Researcher: The target is a PEP-CTERM sorting domain-containing protein from Roseateles: MKFKTLSSLSSLFMLGWLAVLGPANASPITYEFSGVVASDTAERGWQQFTGSFSFDSVALDAIADPSTAAYAHAGAPWGMSVSFDGGPALLLDSSFNMLVSNDLQGADQWGALAQNGSGSEVFSLSLIDVSASVFDSDALPLGGLTLGNFSFNSFRYESADAELQGQLGSLYCVAGCEAQPPVPVPEPGSLALVAAGLVAMLLRRQGSGR

The starting antibody Fv is: VH: EVQLVESGGGLIQPGGSLRLSCAASGLDIGDYSISWVRQAPGKGLEWVSVIHFVGYKNYADSVKGRFTISRDNSKNTLYLQMNSLRAEDTAVYYCARAATLNGSWGQGTLVTVSS VL: DIQMTQSPSSLSASVGDRVTITCQASQDNLFEFNWYQQKPGKAPKLLIYDGFFLQTGVPSRFSGSGSGTDFTFTISSLQPEDIATYYCQQKNFLTLTFGQGTRLEIK

The two are predicted to dock like this:
Amino acid sequence: MKFKTLSSLSSLFMLGWLAVLGPANASPITYEFSGVVASDTAERGWQQFTGSFSFDSVALDAIADPSTAAYAHAGAPWGMSVSFDGGPALLLDSSFNMLVSNDLQGADQWGALAQNGSGSEVFSLSLIDVSASVFDSDALPLGGLTLGNFSFNSFRYESADAELQGQLGSLYCVAGCEAQPPVPVPEPGSLALVAAGLVAMLLRRQGSGR
Amino acid sequence: EVQLVESGGGLIQPGGSLRLSCAASGLDIGDYSISWVRQAPGKGLEWVSVIHFVGYKNYADSVKGRFTISRDNSKNTLYLQMNSLRAEDTAVYYCARAATLNGSWGQGTLVTVSS
Amino acid sequence: DIQMTQSPSSLSASVGDRVTITCQASQDNLFEFNWYQQKPGKAPKLLIYDGFFLQTGVPSRFSGSGSGTDFTFTISSLQPEDIATYYCQQKNFLTLTFGQGTRLEIK
């Protein structure tokens, strides 16, 4: 087999041998997410965030433990991008690590930790199901991540002088997943406005009107 | 300016109960993940419990089923209810934002479990 | 359970010496890694976070390095006020784990 002649000639790549290649060597799965900031030690005034992350659908577990798996990624096309309040994107693609725990201390967990090139900024996500019913192994969750299946979630952003914490409001696969249904969350603003109006009406009846 | 102040420690016999308090100032305790960490005399630091920002609670195996972490946001105070105390629970107990970059630690409160 | 193994358990050094403490975690990955200093009778103080970032107000003679499961803490030129016990710490989303500590004495 003379692959050397094939690899050195660009025109011979084009048809027969490219068609024999299976799926791309990296099969990225990409999610988009959004959420709100609840606390901010630096008082930067950031209130919400949007972002995305990508991981390798065929990543190998670095740990032989049957209850916990770690999936490490470094550099493009993997990683996370985050924007606060529509500002410049923070590119956290130097290191992107996922942890999947099945029934560890009575809970299932998916987590991700992303860092920039200097390691000076860290963004993490955590999804926890306290009933341990979301996962049946520590394998990559290729069937998709749905926020509603978890008991709770949180995010944390850290730098040398700041820590922000809050929660995701949406998490949505946009590429590489199976044909999972879109996650049409009821417009959170509409539900939040209805809830806020109801609370305000209750407060007025108690004499605490706002 | 963040301060955490523990109280409620003392001498108790095995099988007894104590409730520790951690009063916070300079932050709203309900907005952060806060831990209890203990240190037996002459020994190293041992994590005991955490209450996460979202309210999820977790415990070290050595105290699970005996200790309960809680908070009262209206009093800005974290609690550790310790039941069925054992001699090995003798330690200085700290409350801390040990999970944060700008960690804040209290000065600790001593619990001695002795016949 | 995640286990953290510090070396050495204690050491003695002279003022001006370079001091190195190592810590090995039993598992790699998402776990955040910190270094703490505890002086006798005082609460622990965070020195190094995420393996190598200095906390505000920590002197530049302190540094951290490493990745994965193997981390190193260094004092470039030991000072008298550095008498303390030093701890590594790793945390994940569910638990925290400390190393057993390294007691540092000055000759």

Where does it sit?

Modeller: Across a face made mostly of strands, with the heavy chain near target Phe152 and Gln165 to Gln167, and the light chain near target Leu99 and Gly111. Every structure and outcome here is computed, not measured. Numbering runs sequentially along each chain, and residues I mention without a chain belong to the target.

Researcher: What do light-chain L30I+F53K do?

Modeller: The variant scores far below the starting design, our template. Light-chain Leu30 in CDR-L1 lies against Asn97 and Leu99, and light-chain Phe53 in CDR-L2 against Gly119. The variant cannot be placed reliably, so neither substitution can be singled out.

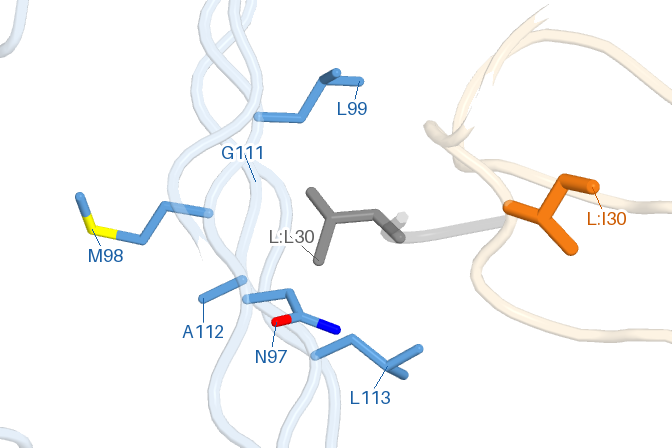
Light-chain L30I overlaid on the template's pose near target Asn97 and Leu99, with the old side chain gray, the new one orange and target residues blue. Dashes in these pictures mark polar contacts in a single prediction; the description keeps to bonds found in a majority of the models.

Researcher: And heavy-chain N102R with light-chain K91D?

Modeller: The predicted effect is neutral, so the template stays. Heavy-chain Asn102 only grazes the Ala160 to Ala162 loop, and arginine finds no lasting partner. Light-chain Asp91 removes a positive charge near Arg156 but forms no salt bridge.

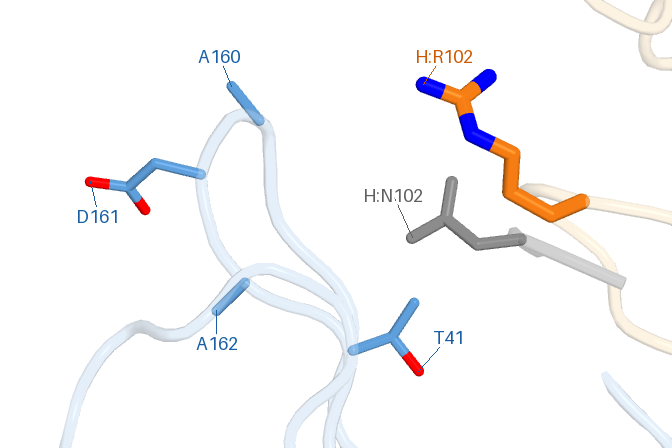
Heavy-chain N102R beside target Ala160, Asp161 and Ala162.

Researcher: What about heavy-chain L101M with light-chain L94F?

Modeller: This pair outperforms the template in silico and replaces it. As the binder repositions, heavy-chain Met101 in CDR-H3 keeps leucine's contacts with Glu158 and Ser159 and adds a backbone hydrogen bond to Glu158. In CDR-L3, light-chain Phe94 settles against Gln109, Ser126 and Ile128, where leucine hardly reached. The larger ring plausibly fills spare room, though either substitution could be responsible.

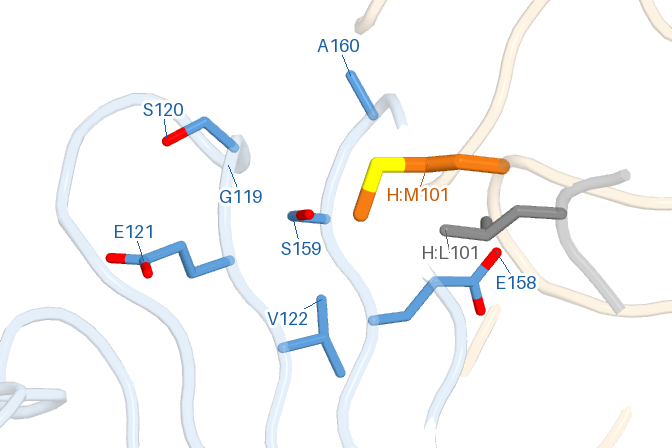
Heavy-chain L101M with target Ser120, Glu158 and Ser159.

Researcher: How do heavy-chain S33G and light-chain F31Y fare?

Modeller: They are predicted to diminish binding. Light-chain Phe31 rests on Met98, Leu99, Ala112 and Leu113, whereas tyrosine holds no contact and the binder moves. Its hydroxyl may be unwelcome on that hydrophobic patch. Heavy-chain Gly33 also loses serine's faint contact with Gln165, so the cause is not isolated.

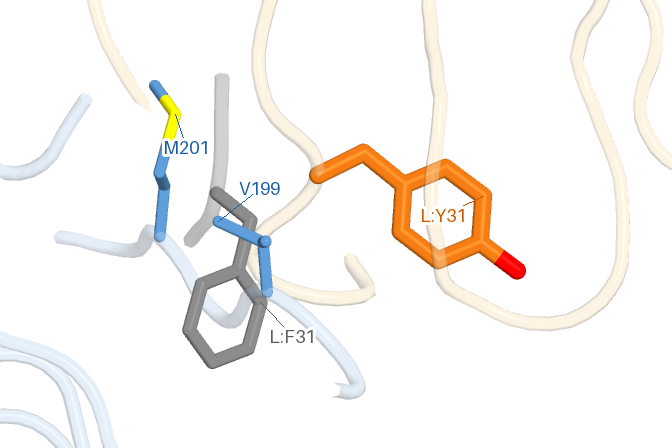
Light-chain F31Y, with the old binder overlaid on the new pose, near target Val199 and Met201.

Researcher: Take light-chain N29S+L30S, both in CDR-L1.

Modeller: The predicted effect is negative. Light-chain Ser29 gives up asparagine's contact with Leu99. Light-chain Ser30 keeps the backbone hydrogen bond to Asn97 but loses leucine's packing against Ala70, Tyr71 and Ala72. Serines are probably too small to cover this surface.

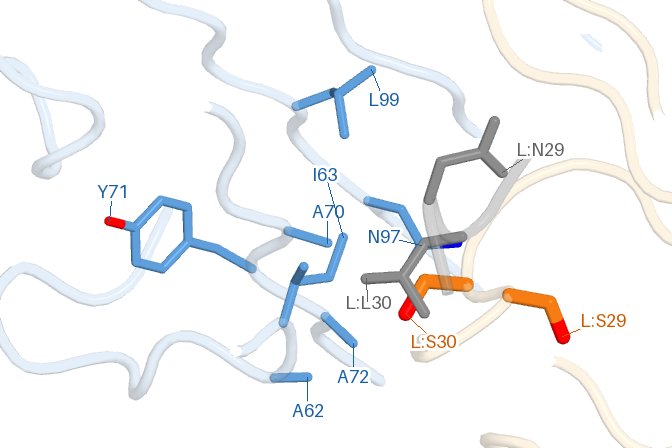
Light-chain N29S+L30S near target Ala70, Tyr71, Asn97 and Leu99.

Researcher: What does heavy-chain H52E do in CDR-H2?

Modeller: It scores above the template and is carried forward. Histidine just brushes Ser154, and glutamate has no stable partner. Light-chain Phe93 gains contact with Leu99, but the contacts do not really explain the result.

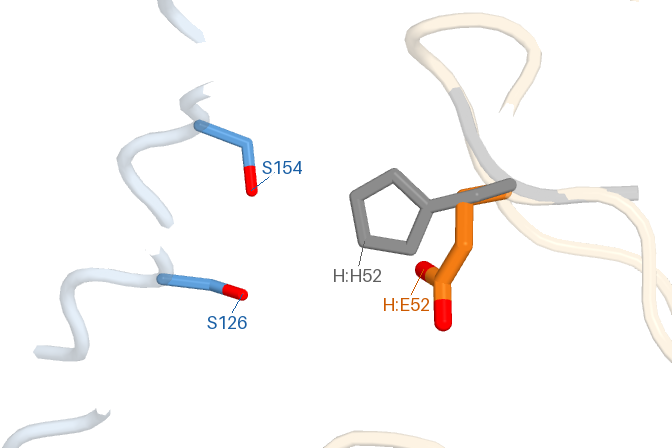
Heavy-chain H52E near target Ser126 and Ser154.

Researcher: And heavy-chain R97Q with light-chain F52T?

Modeller: That variant underperforms in silico. Heavy-chain Arg97 forms a salt bridge with Glu163, which neutral glutamine cannot reproduce. The binder shifts, and heavy-chain Thr100 loses its hydrogen bond to Glu158. Light-chain position 52 makes no lasting contact either way, so the lost charge pair is the likelier cause.

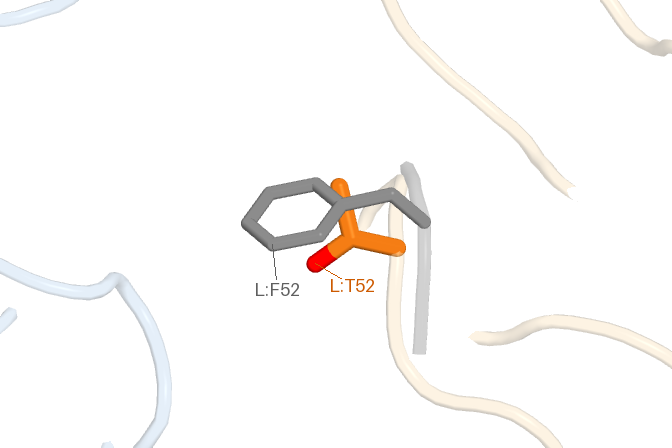
Light-chain F52T, with the old binder overlaid on the new pose and no target residue close enough to draw.

Researcher: How about heavy-chain T100R alone?

Modeller: It scores level with the template, which stays. Arginine replaces threonine's hydrogen bond to Glu158 with a salt bridge and a backbone hydrogen bond, and reaches Val122. However, heavy-chain Met101 loses its backbone bond to Glu158, and light-chain Glu32 its salt bridge with Arg156. The gains and losses seem to cancel.

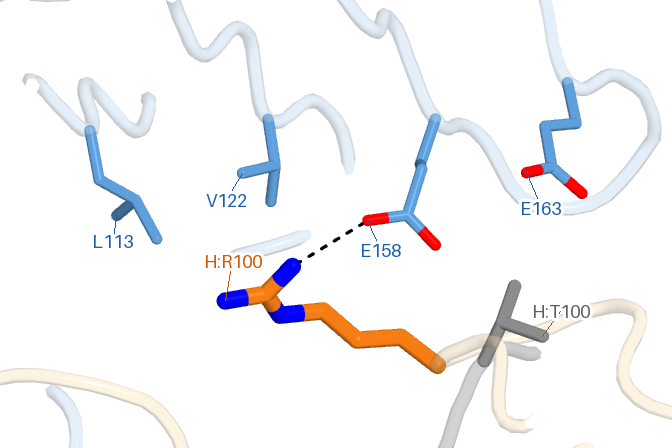
Heavy-chain T100R with target Val122 and Glu158.

Researcher: What happens with heavy-chain Y56D and light-chain E32I?

Modeller: The predicted effect is strongly negative. Heavy-chain Tyr56 covers Ile128, Val130 and Phe152, a hydrophobic patch ill suited to a small charged aspartate. Light-chain Glu32 sits near Glu158 but pairs with Arg156, which isoleucine cannot do. Either loss could matter, and the variant has no dependable placement to inspect.

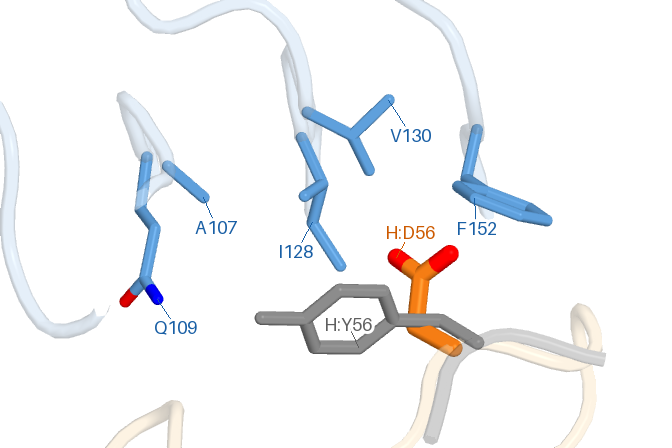
Heavy-chain Y56D overlaid on the template's pose near target Ile128, Val130 and Phe152.

Researcher: And heavy-chain N102R by itself?

Modeller: It scores below the template. By now heavy-chain Asn102 hydrogen-bonds to Glu158 and the backbone of Ser159 and Ala162. Arginine still touches Asp161 and Ala162 but bonds only to the Ala160 backbone. The compact amide seems to fit this loop better. The earlier, neutral pairing had no such network to lose.

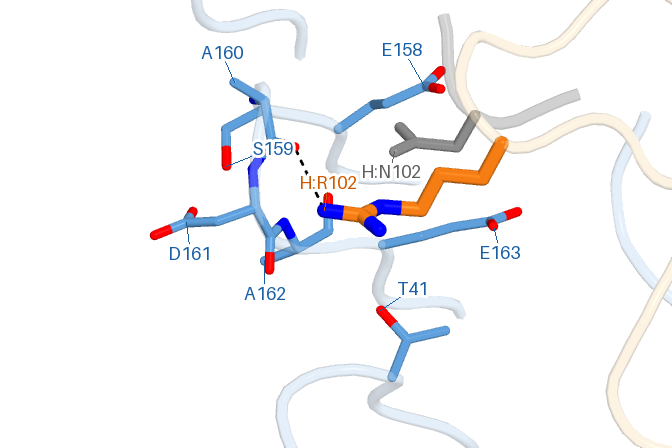
Heavy-chain N102R beside target Glu158 to Glu163.

Researcher: What of heavy-chain N58Q with light-chain D50F?

Modeller: Together they are predicted to boost binding, giving a new template. Light-chain Phe50 trades aspartate's hydrogen bond to Gln115 for packing against Leu113, Gln115 and Val122, and light-chain Tyr49 gains a bond to the Gly119 backbone. Heavy-chain Gln58 loses asparagine's bond to Gln105 and only skims Gln109. Covering hydrophobic surface with a ring is the likelier benefit, though it is not isolated.

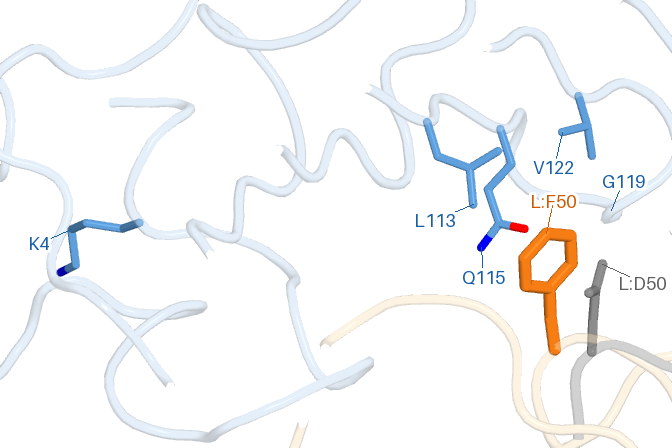
Light-chain D50F with target Leu113, Gln115 and Val122.

Researcher: How do heavy-chain Y32F+S33T compare, in CDR-H1?

Modeller: Predicted binding is essentially unchanged, and neither is kept. Heavy-chain Phe32 loses tyrosine's hydrogen bonds to Ser39 and Thr41 but still lies against Thr41 and Glu163, suggesting the hydroxyl is dispensable. Heavy-chain Thr33, like serine, scarcely meets Gln165.

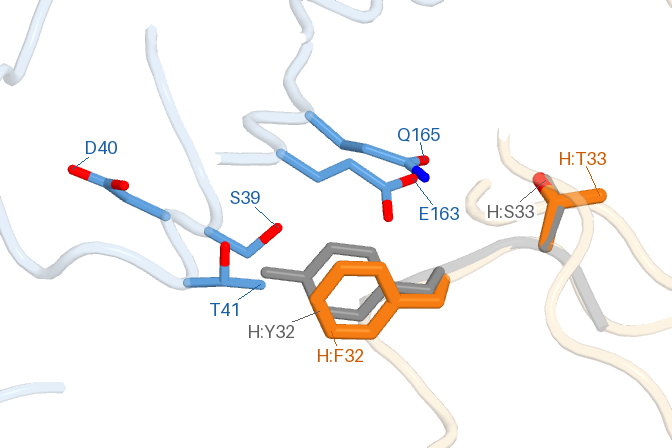
Heavy-chain Y32F+S33T near target Ser39, Thr41, Glu163 and Gln165.

Researcher: And heavy-chain S33D+F53W?

Modeller: The predicted effect is positive, and both enter the template. Heavy-chain Trp53 keeps phenylalanine's contacts with Ala38, Ser154 and Gln165 to Gln167, and adds a hydrogen bond to Gln165, as an indole NH can. Heavy-chain Asp31 gains a backbone bond there too. Heavy-chain Asp33 has no firm partner, so tryptophan offers the clearer explanation, without proof.

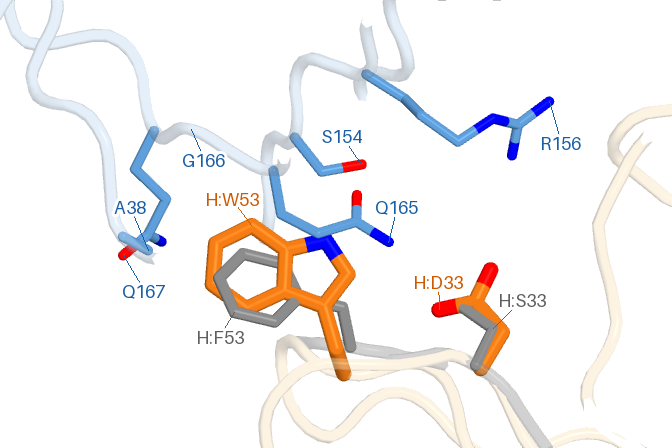
Heavy-chain S33D+F53W with target Ala38, Ser154, Arg156 and Gln165 to Gln167.

Researcher: What if heavy-chain T100R is combined with light-chain F31Y?

Modeller: The combination underperforms in silico. Heavy-chain Arg100 forms a salt bridge with Glu158 but loses threonine's hydrogen bonds to Arg156 and Glu158. Light-chain Tyr31 keeps only Leu113, leaving Asn97, Met98 and Leu99 as the binder moves. Both variants with this tyrosine fall behind, while T100R alone was neutral on an earlier template, so I suspect the tyrosine.

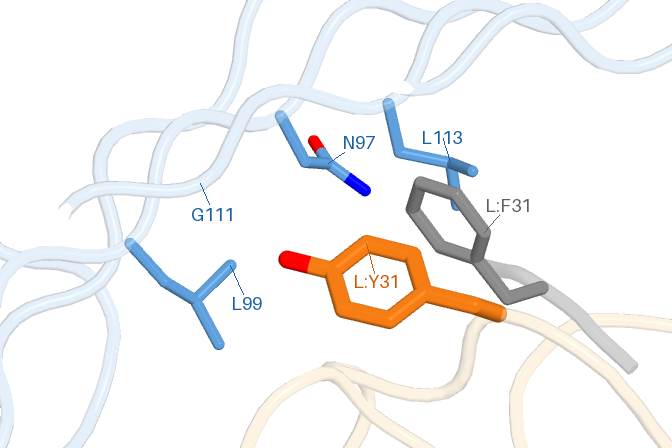
Light-chain F31Y, with the old binder overlaid on the new pose, near target Asn97, Leu99 and Leu113.

Researcher: What about heavy-chain G55S in CDR-H2?

Modeller: It ties with the template in silico and is not adopted. Glycine and serine both sit at the fringe of Phe152, so the added hydroxyl appears to have little to do.

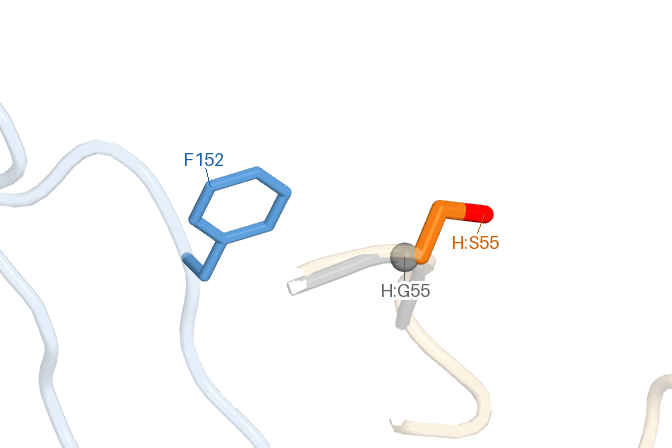
Heavy-chain G55S beside target Phe152.

Researcher: And heavy-chain D31Y with light-chain F31S?

Modeller: They score about the same as the template, which stands. Heavy-chain Tyr31 keeps aspartate's Ser39 contact and backbone bond to Gln165, and adds Ala38. Light-chain Ser31 loses all of phenylalanine's contacts, but light-chain Glu32 and light-chain Phe93 now touch Leu113. Such gains may compensate, so that phenylalanine is not indispensable.

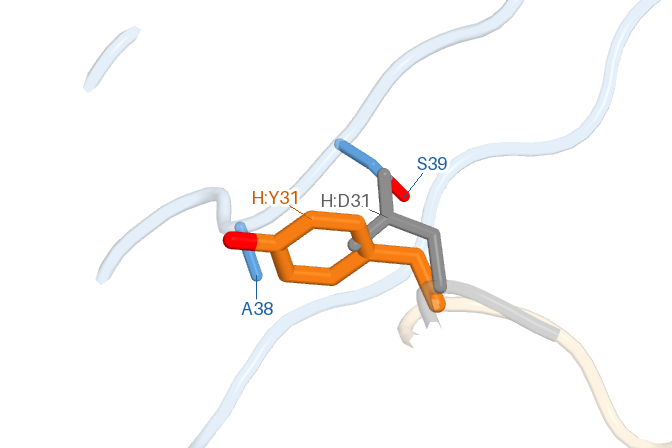
Heavy-chain D31Y with target Ala38 and Ser39.

Researcher: How do light-chain F52T+F93L do?

Modeller: The predicted effect is negligible, leaving the template in place. Light-chain position 52 again has no steady partner. Light-chain Leu93 retains Gly111 and Ala112 but loses the ring's reach to Ser124 and Ser126, while light-chain Phe94 picks up Trp110. A smaller hydrophobic residue seems adequate.

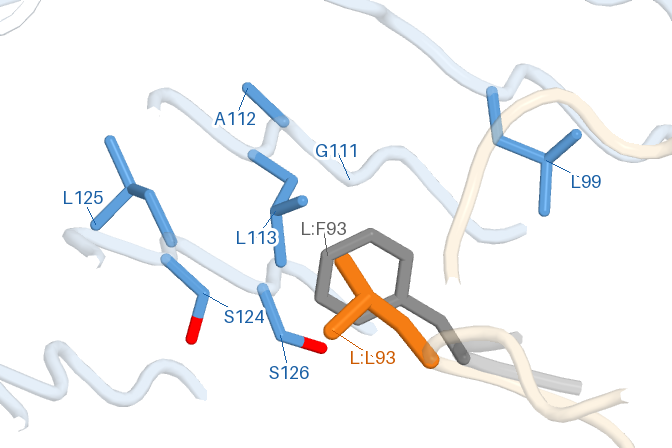
Light-chain F93L near target Gly111, Ala112, Ser124 and Ser126.

Researcher: Which design comes out best overall?

Modeller: The one carrying heavy-chain S33D+H52E+N58Q+F53W+L101M and light-chain D50F+L94F. It scores far above the start, with a confidently predicted interface: VH: EVQLVESGGGLIQPGGSLRLSCAASGLDIGDYDISWVRQAPGKGLEWVSVIEWVGYKQYADSVKGRFTISRDNSKNTLYLQMNSLRAEDTAVYYCARAATMNGSWGQGTLVTVSS VL: DIQMTQSPSSLSASVGDRVTITCQASQDNLFEFNWYQQKPGKAPKLLIYFGFFLQTGVPSRFSGSGSGTDFTFTISSLQPEDIATYYCQQKNFFTLTFGQGTRLEIK

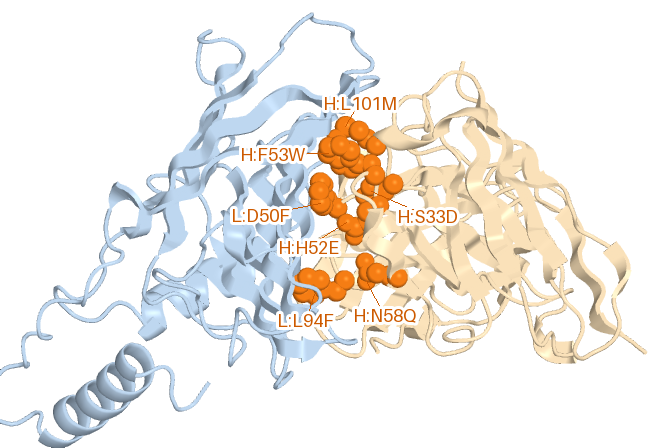
The final complex, with the target pale blue, the binder pale orange and side chains that differ from the start as orange spheres.

Researcher: So what does this target want from a binder?

Modeller: The predictions favor broad hydrophobic and aromatic coverage, though many positions change only in pairs. That means heavy-chain Trp53 over Gln165 to Gln167, heavy-chain Tyr56 on Ile128, Val130 and Phe152, light-chain Leu30 on Ala70 to Ala72, light-chain Phe50 on Leu113 and Val122, and light-chain Phe94 by Leu99 and Gln109.

Along the acidic stretch from Glu158 to Glu163, they favor well-placed polar contacts: a salt bridge from heavy-chain Arg97, backbone bonding from heavy-chain Met101, and the short amide of heavy-chain Asn102. Extra arginine brings no predicted gain at heavy-chain position 100 and is best avoided at 102. The predictions also argue against tyrosine at light-chain position 31, shrinking light-chain positions 29 and 30 together, and replacing the rings of heavy-chain Tyr56 or light-chain Phe53 with charged side chains.